The target was a thioesterase family protein from Burkholderia.

Target sequence: MSGACVEIPVDISSRFNVLGYPNGGYLTRLAAETLGGRSAHPDLLSINASFLGHPVSGPATARIIDFGSTKSLSRATLSLMQDGDLKAFYVATFTDFSRTTGASASHCAGPQLPVTPYHACVRIDTLAFPDPMRSFISQFNLRLAPGVLQNSVPESTATIEGWISLEDEASSTLASLALFADAFPPPIYNIIDRTEWQSVPTIEYAVHVKANPGPGPIHARFLTKEVRNGLLVIDGELRDMDGRLVAESRQLAKFRGTFGTPSRAS

Starting binder sequence: MIFSEEEMEEIVEKLRENPGFLDEFIEELKERSKKFLKENPEYKLIVRFIAKLIDLLEDDPENWEHIMEILMEIMREINER

Co-folded model of the target and the binder:
């Protein structure tokens, strides 16, 4: 089923640029906000991204196809176009959390892991970053659990845990969960020797929203279960200050690096 | 030091004259950056950003001048430390 296609102008802000390019989580938040402003239902329920190119800050076009609404759901796609090129593609679903009803169950997969308290986490030192990255990091109050990214312990796991909020916003929006879930270092960095080459470019990115967050910063935990033939998945869980699961995320990414295995040519 | 500012300026001029040298530059940047990282592991954060810029050069080579400007900022940061 497809509805009428509309094209509207959007502006890609430089506020969340990483090394001169807009961050994928910000682009996803921009898409969610753009679709949400046109949606029959107010609350982001899910958004899924395919990153197909590298847009830059400045003018762009959102090509939107609205798939219509049911009593509980609105669905649409957004193609992010810049200079005639498709840069990213999104599928999103909206609902109204104030009107959804039905049974609830918690702990279906067992007890949740303990959360490292906010005050036990350590704020990232933004001054340690080079200028092209510092402006991005400075947008957030990002705190990591102790021992994360220390890489000095062989038993480290491919996990990252911490707390995040925006420095200049009093409360999180549902679209901001998409920004937050892409603002942490990849968990695989926690098990790579600090002298080894590494990069983790994202291919696909999904955020599934569970509830409106309560006030305060968001707790996040990310993990990667394996790297296989230069590909990995990052699974994320986001919780508010009351411990309520507010979002789950998943990234498919490339892994371009090594784990320190020697080669005869080196 | 990975590249001096003078070296980077020469590379930009070579790329303007012949963009086909981009692949050679990318390989040399990888080699020098890997060597630099092994000798200077305290720079791992900065080298991770160089690795990301290399990914961008490979994925978006038509925008190489923009990427080189950012890379020159990174080299300047390294050279000032």
């Amino acid at each position: 089923m497809s509805g009428a296609c509309v094209e509207i102008p959007v502006d890609i802000s430089s506020r969340f640029n990483v090394l001169g390019y807009p961050n994928g989580g910000y682009l996803t938040r921009l898409a969610a906000e753009t679709l949400g402003g046109r949606s029959a239902h107010p609350d982001l329920l899910s958004i899924n991204a395919s990153f197909l190119g590298h847009p830059v800050s400045g003018p762009a076009t959102a090509r939107i196809i609205d798939f219509g609404s049911t009593k509980s759901l609105s669905r649409a796609t957004l193609s992010l176009m810049q200079d005639g090129d498709l840069k990213a593609f999104y599928v999103a679903t909206f609902t109204d959390f104030s009107r959804t009803t039905g049974a609830s169950a918690s702990h279906c997969a067992g007890p949740q892991l303990p959360v490292t308290p906010y005050h036990a986490c350590v704020r990232i030192d933004t001054l340690a970053f080079p200028d092209p990255m510092r402006s991005f990091i400075s947008q957030f109050n990002l705190r990591l659990a102790p021992g994360v990214l220390q890489n000095s312990v062989p038993e480290s796991t491919a996990t990252i845990e911490g707390w995040i909020s925006l420095e200049d916003e009093a409360s999180s929006t549902l679209a901001s969960l998409a920004l937050f879930a892409d603002a942490f270092p990849p968990p695989i960095y926690n098990i790579i020797d600090r002298t080894e080459w590494q990069s983790v470019p994202t291919i696909e990115y999904a955020v599934h929203v569970k509830a409106n967050p309560g006030p305060g910063p968001i707790h996040a935990r990310f993990l990667t279960k394996e790297v296989r033939n230069g590909l990995l998945v990052i699974d994320g869980e986001l919780r508010d200050m009351d411990g309520r699961l507010v979002a789950e995320s998943r990234q498919l990414a490339k892994f371009r690096g090594t784990f320190g295995t020697p080669s005869r040519a080196s | 030091m990975i590249f001096s500012e003078e070296e980077m300026e020469e590379i930009v001029e070579k790329l303007r004259e012949n963009p086909g040298f981009l692949d050679e530059f990318i390989e040399e940047l990888k080699e020098r950056s890997k060597k630099f990282l092994k000798e200077n592991p305290e720079y791992k954060l900065i080298v991770r950003f160089i690795a990301k810029l290399i990914d961008l050069l490979e994925d978006d080579p038509e925008n190489w001048e923009h990427i080189m400007e950012i890379l020159m900022e990174i080299m300047r940061e390294i050279n000032e430390r």

All structures described here were computed rather than measured, so every effect on binding is a prediction.

The binder was first altered by two replacements, I to V at position 46 and H to E at position 66. Its predicted grip on the target was thereby loosened. In the starting design, which served as the reference, I46 on helix 3 lay against the target's P130, while H66 on helix 4 leaned on the target's Y21 and hydrogen-bonded to the backbone of its G20. Neither new residue kept a lasting contact. Valine has less reach than isoleucine, and glutamate offers no ring to set against a tyrosine, so either replacement could have been responsible. Neither was retained.

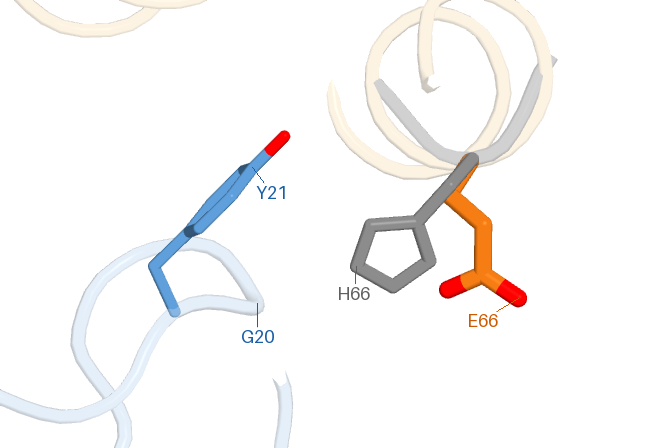
H to E at binder position 66 beside the target's G20 and Y21, with the old side chain gray, the new one orange and target residues blue. Throughout, dashed lines are the polar contacts of just the one model drawn; the text counts only contacts that most of the models share.

The next candidate combined E to D at position 58 with D to W at position 59, and the bottom line was poorer predicted binding. On helix 3, the binder's E58 had grazed the target's R256 and D59 had formed a salt bridge with it. The shorter D58 lost touch, while W59 settled against the target's L52, G53 and H54. On helix 4, I74 lost the target's P132, and E77 lost its hydrogen bond to the backbone of the target's D131. The new tryptophan surface apparently did not repay these losses, and the pair was dropped.

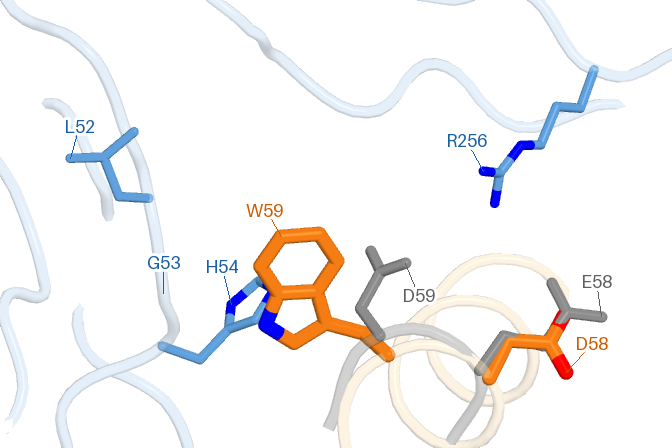
E to D at position 58 and D to W at position 59, with the target's L52, G53, H54 and R256.

In modelled binding, the candidate with R to H at position 48 was essentially unchanged. The long arginine on helix 3 had rested against the target's Y189 and Q198, whereas histidine only brushed Q198. That so much reach could be surrendered suggested that these contacts contributed little. The reference kept its arginine.

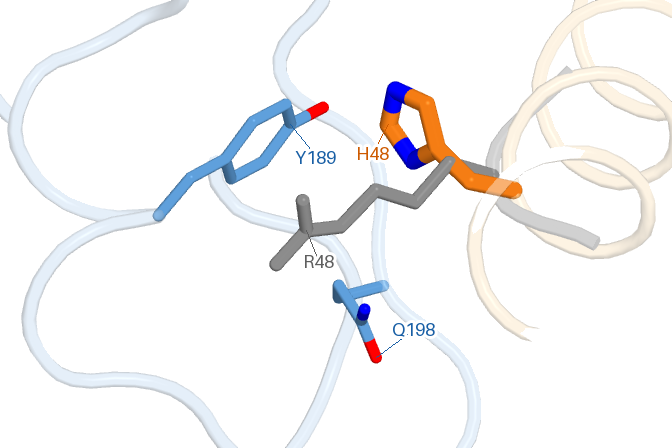
R to H at position 48, with the target's Y189 and Q198.

Once E to Y at position 73 was made, the binder was expected to grip about as tightly as the reference. The glutamate on helix 4 had touched the target's P132. Tyrosine preserved that contact, extended it to the target's D131 and added a hydrogen bond there. Elsewhere, E58 gained a salt bridge to the target's R256, but I46, H66 and I70 each gave up some packing. Gains and losses may have cancelled, and the tyrosine was not adopted.

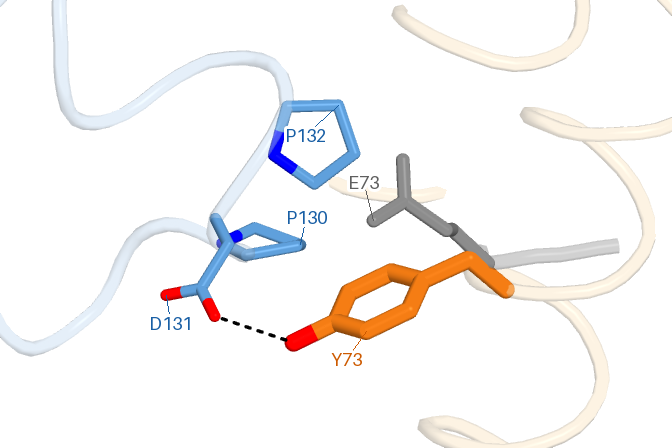
E to Y at position 73, with the target's P130, D131 and P132.

With I to A at position 74 present, the binder's predicted hold loosened greatly. This helix 4 isoleucine had spanned the target's P130 and P132, whose rings offer a nonpolar surface. The alanine candidate could not be placed reliably on the target, so its contacts were unknown. A lone methyl group was probably too small to cover the prolines, and isoleucine stayed.

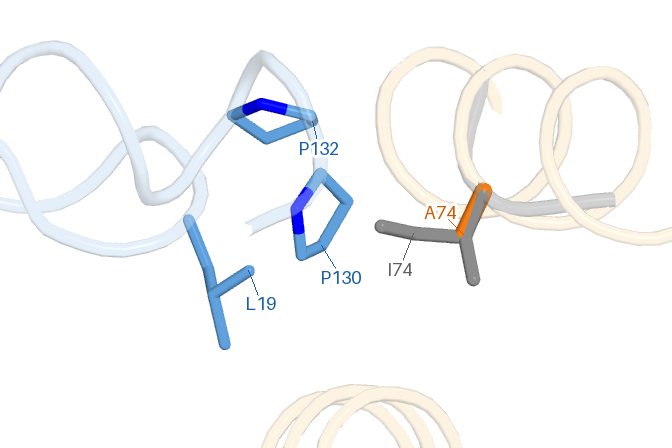
I to A at position 74, laid onto the earlier design's pose, with the target's L19, P130 and P132.

The binder was then altered by I to T at position 46 and E to F at position 73, which weakened its computed grip. The original residues had touched the target's P130 and P132, respectively, but the candidate's placement was too uncertain to reveal what the new ones did. Position 73 had already tolerated an aromatic ring, and both candidates that shortened I46 had fared worse, so suspicion fell on the threonine. Neither replacement was tested alone, however, and both were discarded.

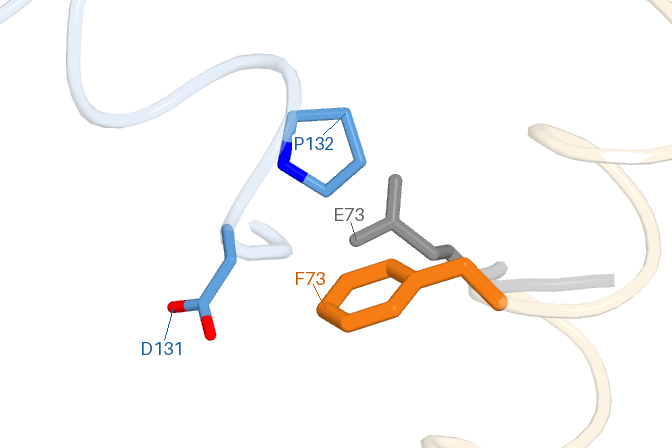
E to F at position 73, with the target's D131 and P132.

For E to D at position 58 by itself, the verdict was that predicted binding was about unaffected. The glancing contact with the target's R256 disappeared, as did the salt bridge from the neighbouring D59. This pointed to W59 as the likelier source of the earlier setback, and suggested that the lost bridge alone did not account for it. The reference stood.

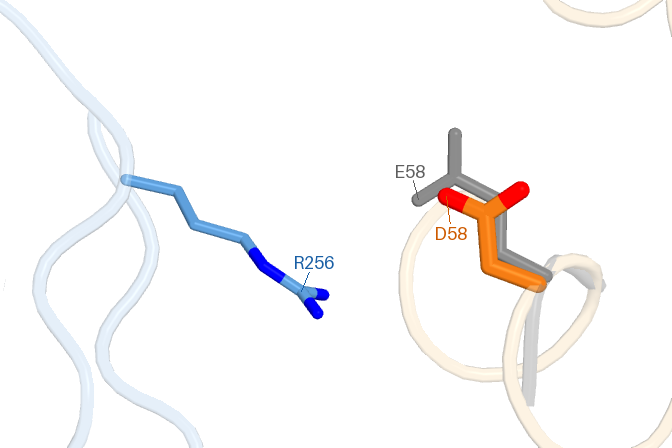
E to D at position 58, with the target's R256.

As for binding, the candidate with D to A at position 55 was predicted to be much the same. The helix 3 aspartate had hydrogen-bonded to the target's S199 and paired with the charge of its R256; alanine merely touched R256. The binder's K30 and A51 picked up the target's T258, while a few contacts elsewhere lapsed. Polar pairs must compete with water, which may explain why these were dispensable. The replacement was not kept.

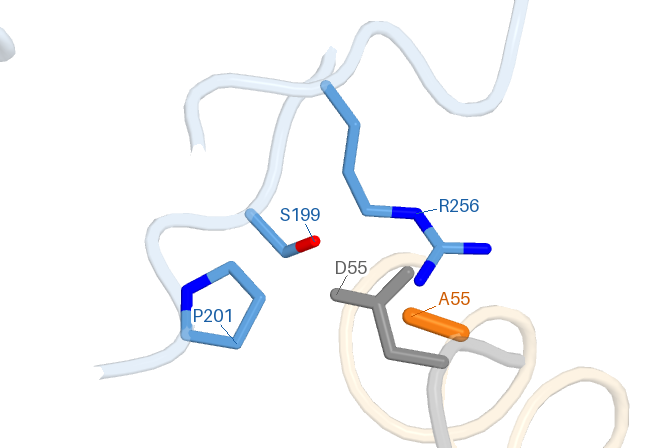
D to A at position 55, with the target's S199, P201 and R256.

After E to D at position 9, the binder was computed to hold on about as firmly as the reference. Neither acid made lasting contact with the target from this site on helix 1, and the charge was conserved. The reference again stayed as it was.

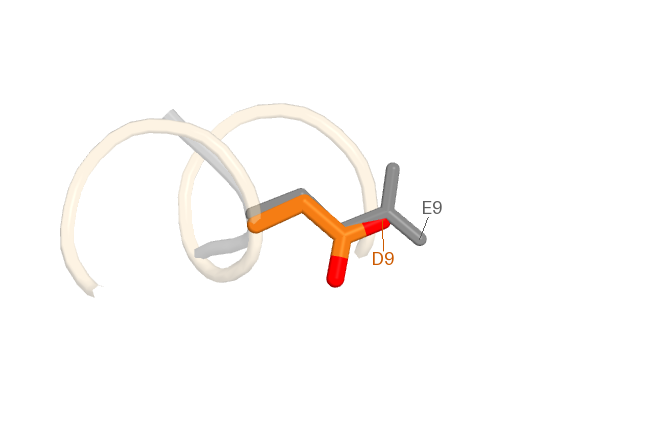
E to D at position 9, with no target residue close enough to be drawn.

Given I to T at position 70, the binder's modelled hold tightened. On helix 4, isoleucine had touched the target's L19, G20 and P132; threonine kept L19 and P132 and released G20. Farther away, the binder's K30, S33 and V47 met the target's F259, while contacts with its R194, W197 and Q198 thinned. A smaller branched side chain may have let the helix seat more comfortably, although the contacts gave no clear explanation. This candidate became the reference.

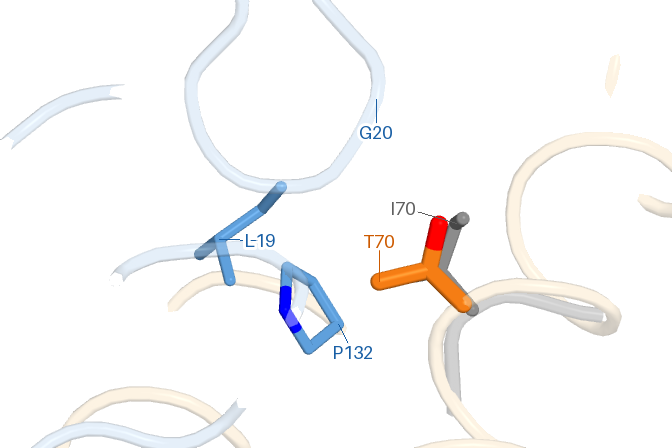
I to T at position 70, with the target's L19, G20 and P132.

The new reference was altered by F to S at position 49, and its predicted grip was thereby tightened greatly. The helix 3 phenylalanine had pressed against the target's L19, F129, P130 and M133, of which serine touched only L19 and P130. The binder's K52 now reached M133, S33 and P41 regained the target's W197 and R194, and the F259 contacts vanished. Although an aromatic ring would seem to suit such a hydrophobic patch, it may have been too bulky, propping the surfaces apart. S49 joined T70 in the reference.

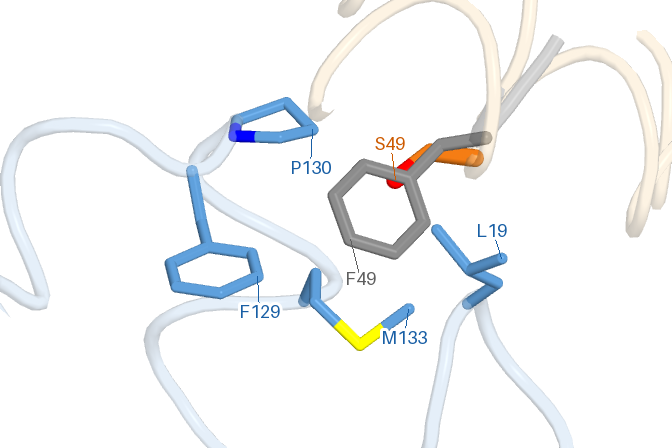
F to S at position 49, with the target's L19, F129, P130 and M133.

For I to Q at position 74, the result was far poorer predicted binding. Glutamine retained the target's P130 but lost P132, and the binder's L45, K52 and H66 lost contact with the target's A128, M133 and G20, respectively. Together with the alanine result, this implied that the proline pair called for both bulk and nonpolar character. Isoleucine was retained.

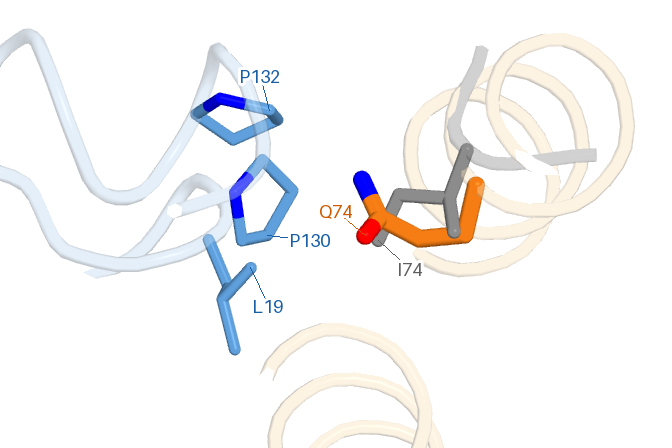
I to Q at position 74, with the target's L19, P130 and P132.

In computed binding, the candidate with E to D at position 9 and L to F at position 45 was improved. Position 9 remained clear of the target. On helix 3, leucine had touched the target's A128 and F129, and the broader phenylalanine added L127 and L149. Next to it, the binder's K44 gained a hydrogen bond to the backbone of L149. Since D9 alone had made little difference to an earlier reference, the gain most likely came from the ring covering more nonpolar surface. Both replacements were carried forward.

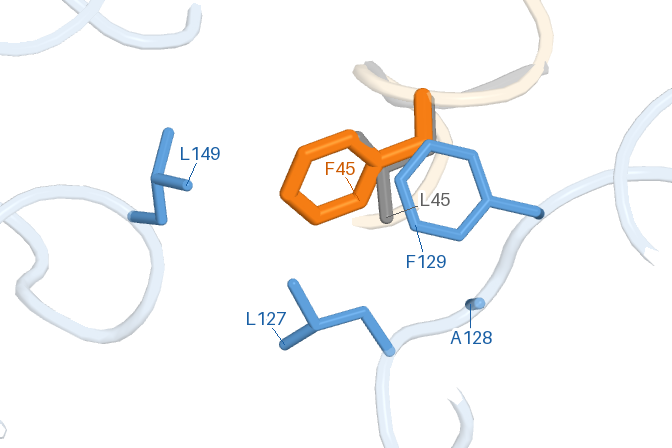
L to F at position 45, with the target's L127, A128, F129 and L149.

Once D to H at position 60 and H to L at position 66 were made, the binder was expected to grip far more loosely than the reference. D60, in the loop before helix 4, had hydrogen-bonded to the target's Y21 and touched its H54, while H66 had engaged the target's G20 and Y21. Neither new residue held a contact, and the binder shifted on the target. Its N63 lost a hydrogen bond to Y21, and even the distant salt bridge from K38 to the target's E196 broke. The polar network around Y21 may have helped fix the binder's orientation. The pair was rejected.

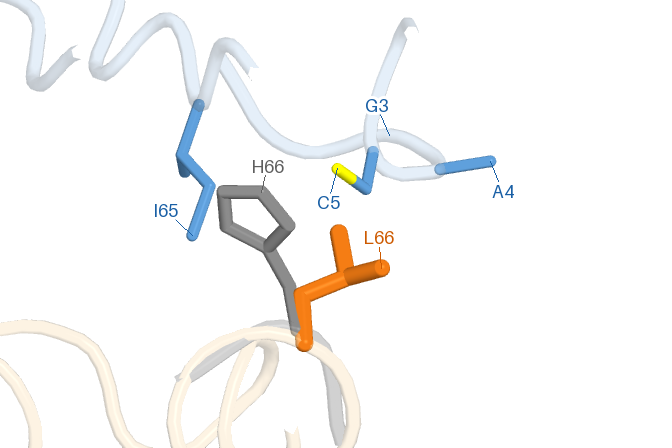
H to L at position 66, with the old binder laid onto the new pose and the target's G3, A4, C5 and I65 drawn.

With only D to H at position 60 present, the predicted hold loosened, though less severely. Histidine still touched the target's H54 but lost the hydrogen bond to its Y21, as did the binder's N63. A compact carboxylate was presumably the better partner for the tyrosine hydroxyl. The comparison suggested that removing H66 had deepened the preceding loss. The reference was kept.

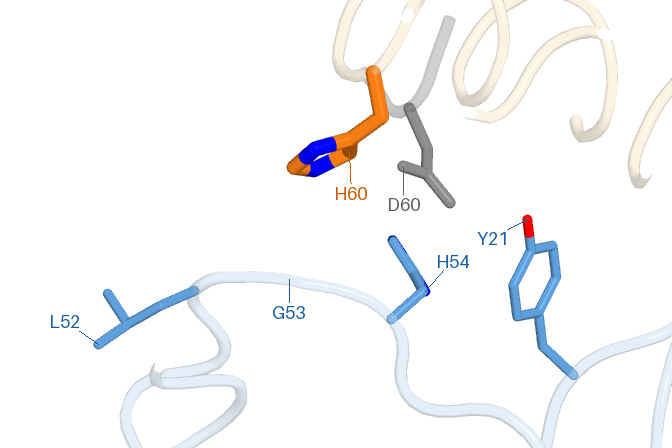
D to H at position 60, with the target's Y21, L52, G53 and H54.

The best design overall therefore carried D9, F45, S49 and T70. It was predicted to bind far better than the starting design, with a confidently modelled interface.

Final binder sequence: MIFSEEEMDEIVEKLRENPGFLDEFIEELKERSKKFLKENPEYKFIVRSIAKLIDLLEDDPENWEHIMETLMEIMREINER

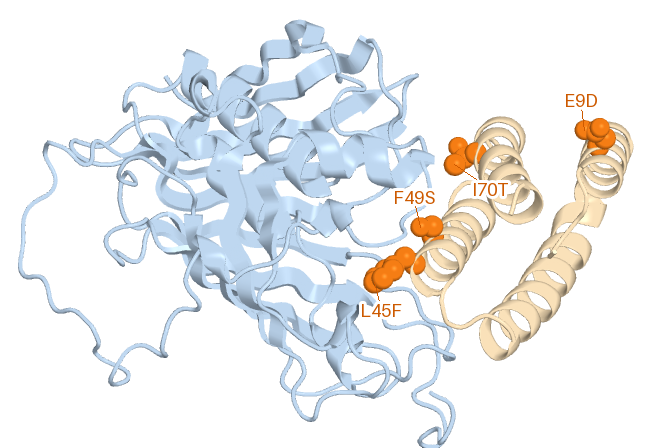
The whole final complex, with the target pale blue, the binder pale orange and the side chains that differ from the start as orange spheres.

For this target, the predictions favored matching side-chain size to each nonpolar patch. They preferred isoleucine at binder position 74 across the target's P130 and P132, and an aromatic ring at 45 against its L127, A128, F129 and L149. Beside the target's L19, they preferred smaller residues, serine at 49 and threonine at 70. Around the target's G20 and Y21, they favored the hydrogen-bonding set of binder residues D60, N63 and H66, with the clearest evidence for D60. Binder positions 33, 34, 47, 51 and 54 surrounded the target's W197, but were never varied.

Positions 9, 48, 55, 58 and 73 tolerated the single replacements tried, without predicted gain. The predictions argued against a small or polar residue at 74, a bulky ring at 49 and histidine at 60. Less directly, because the evidence came from paired replacements, they also discouraged tryptophan at 59, shortening I46 and removing H66.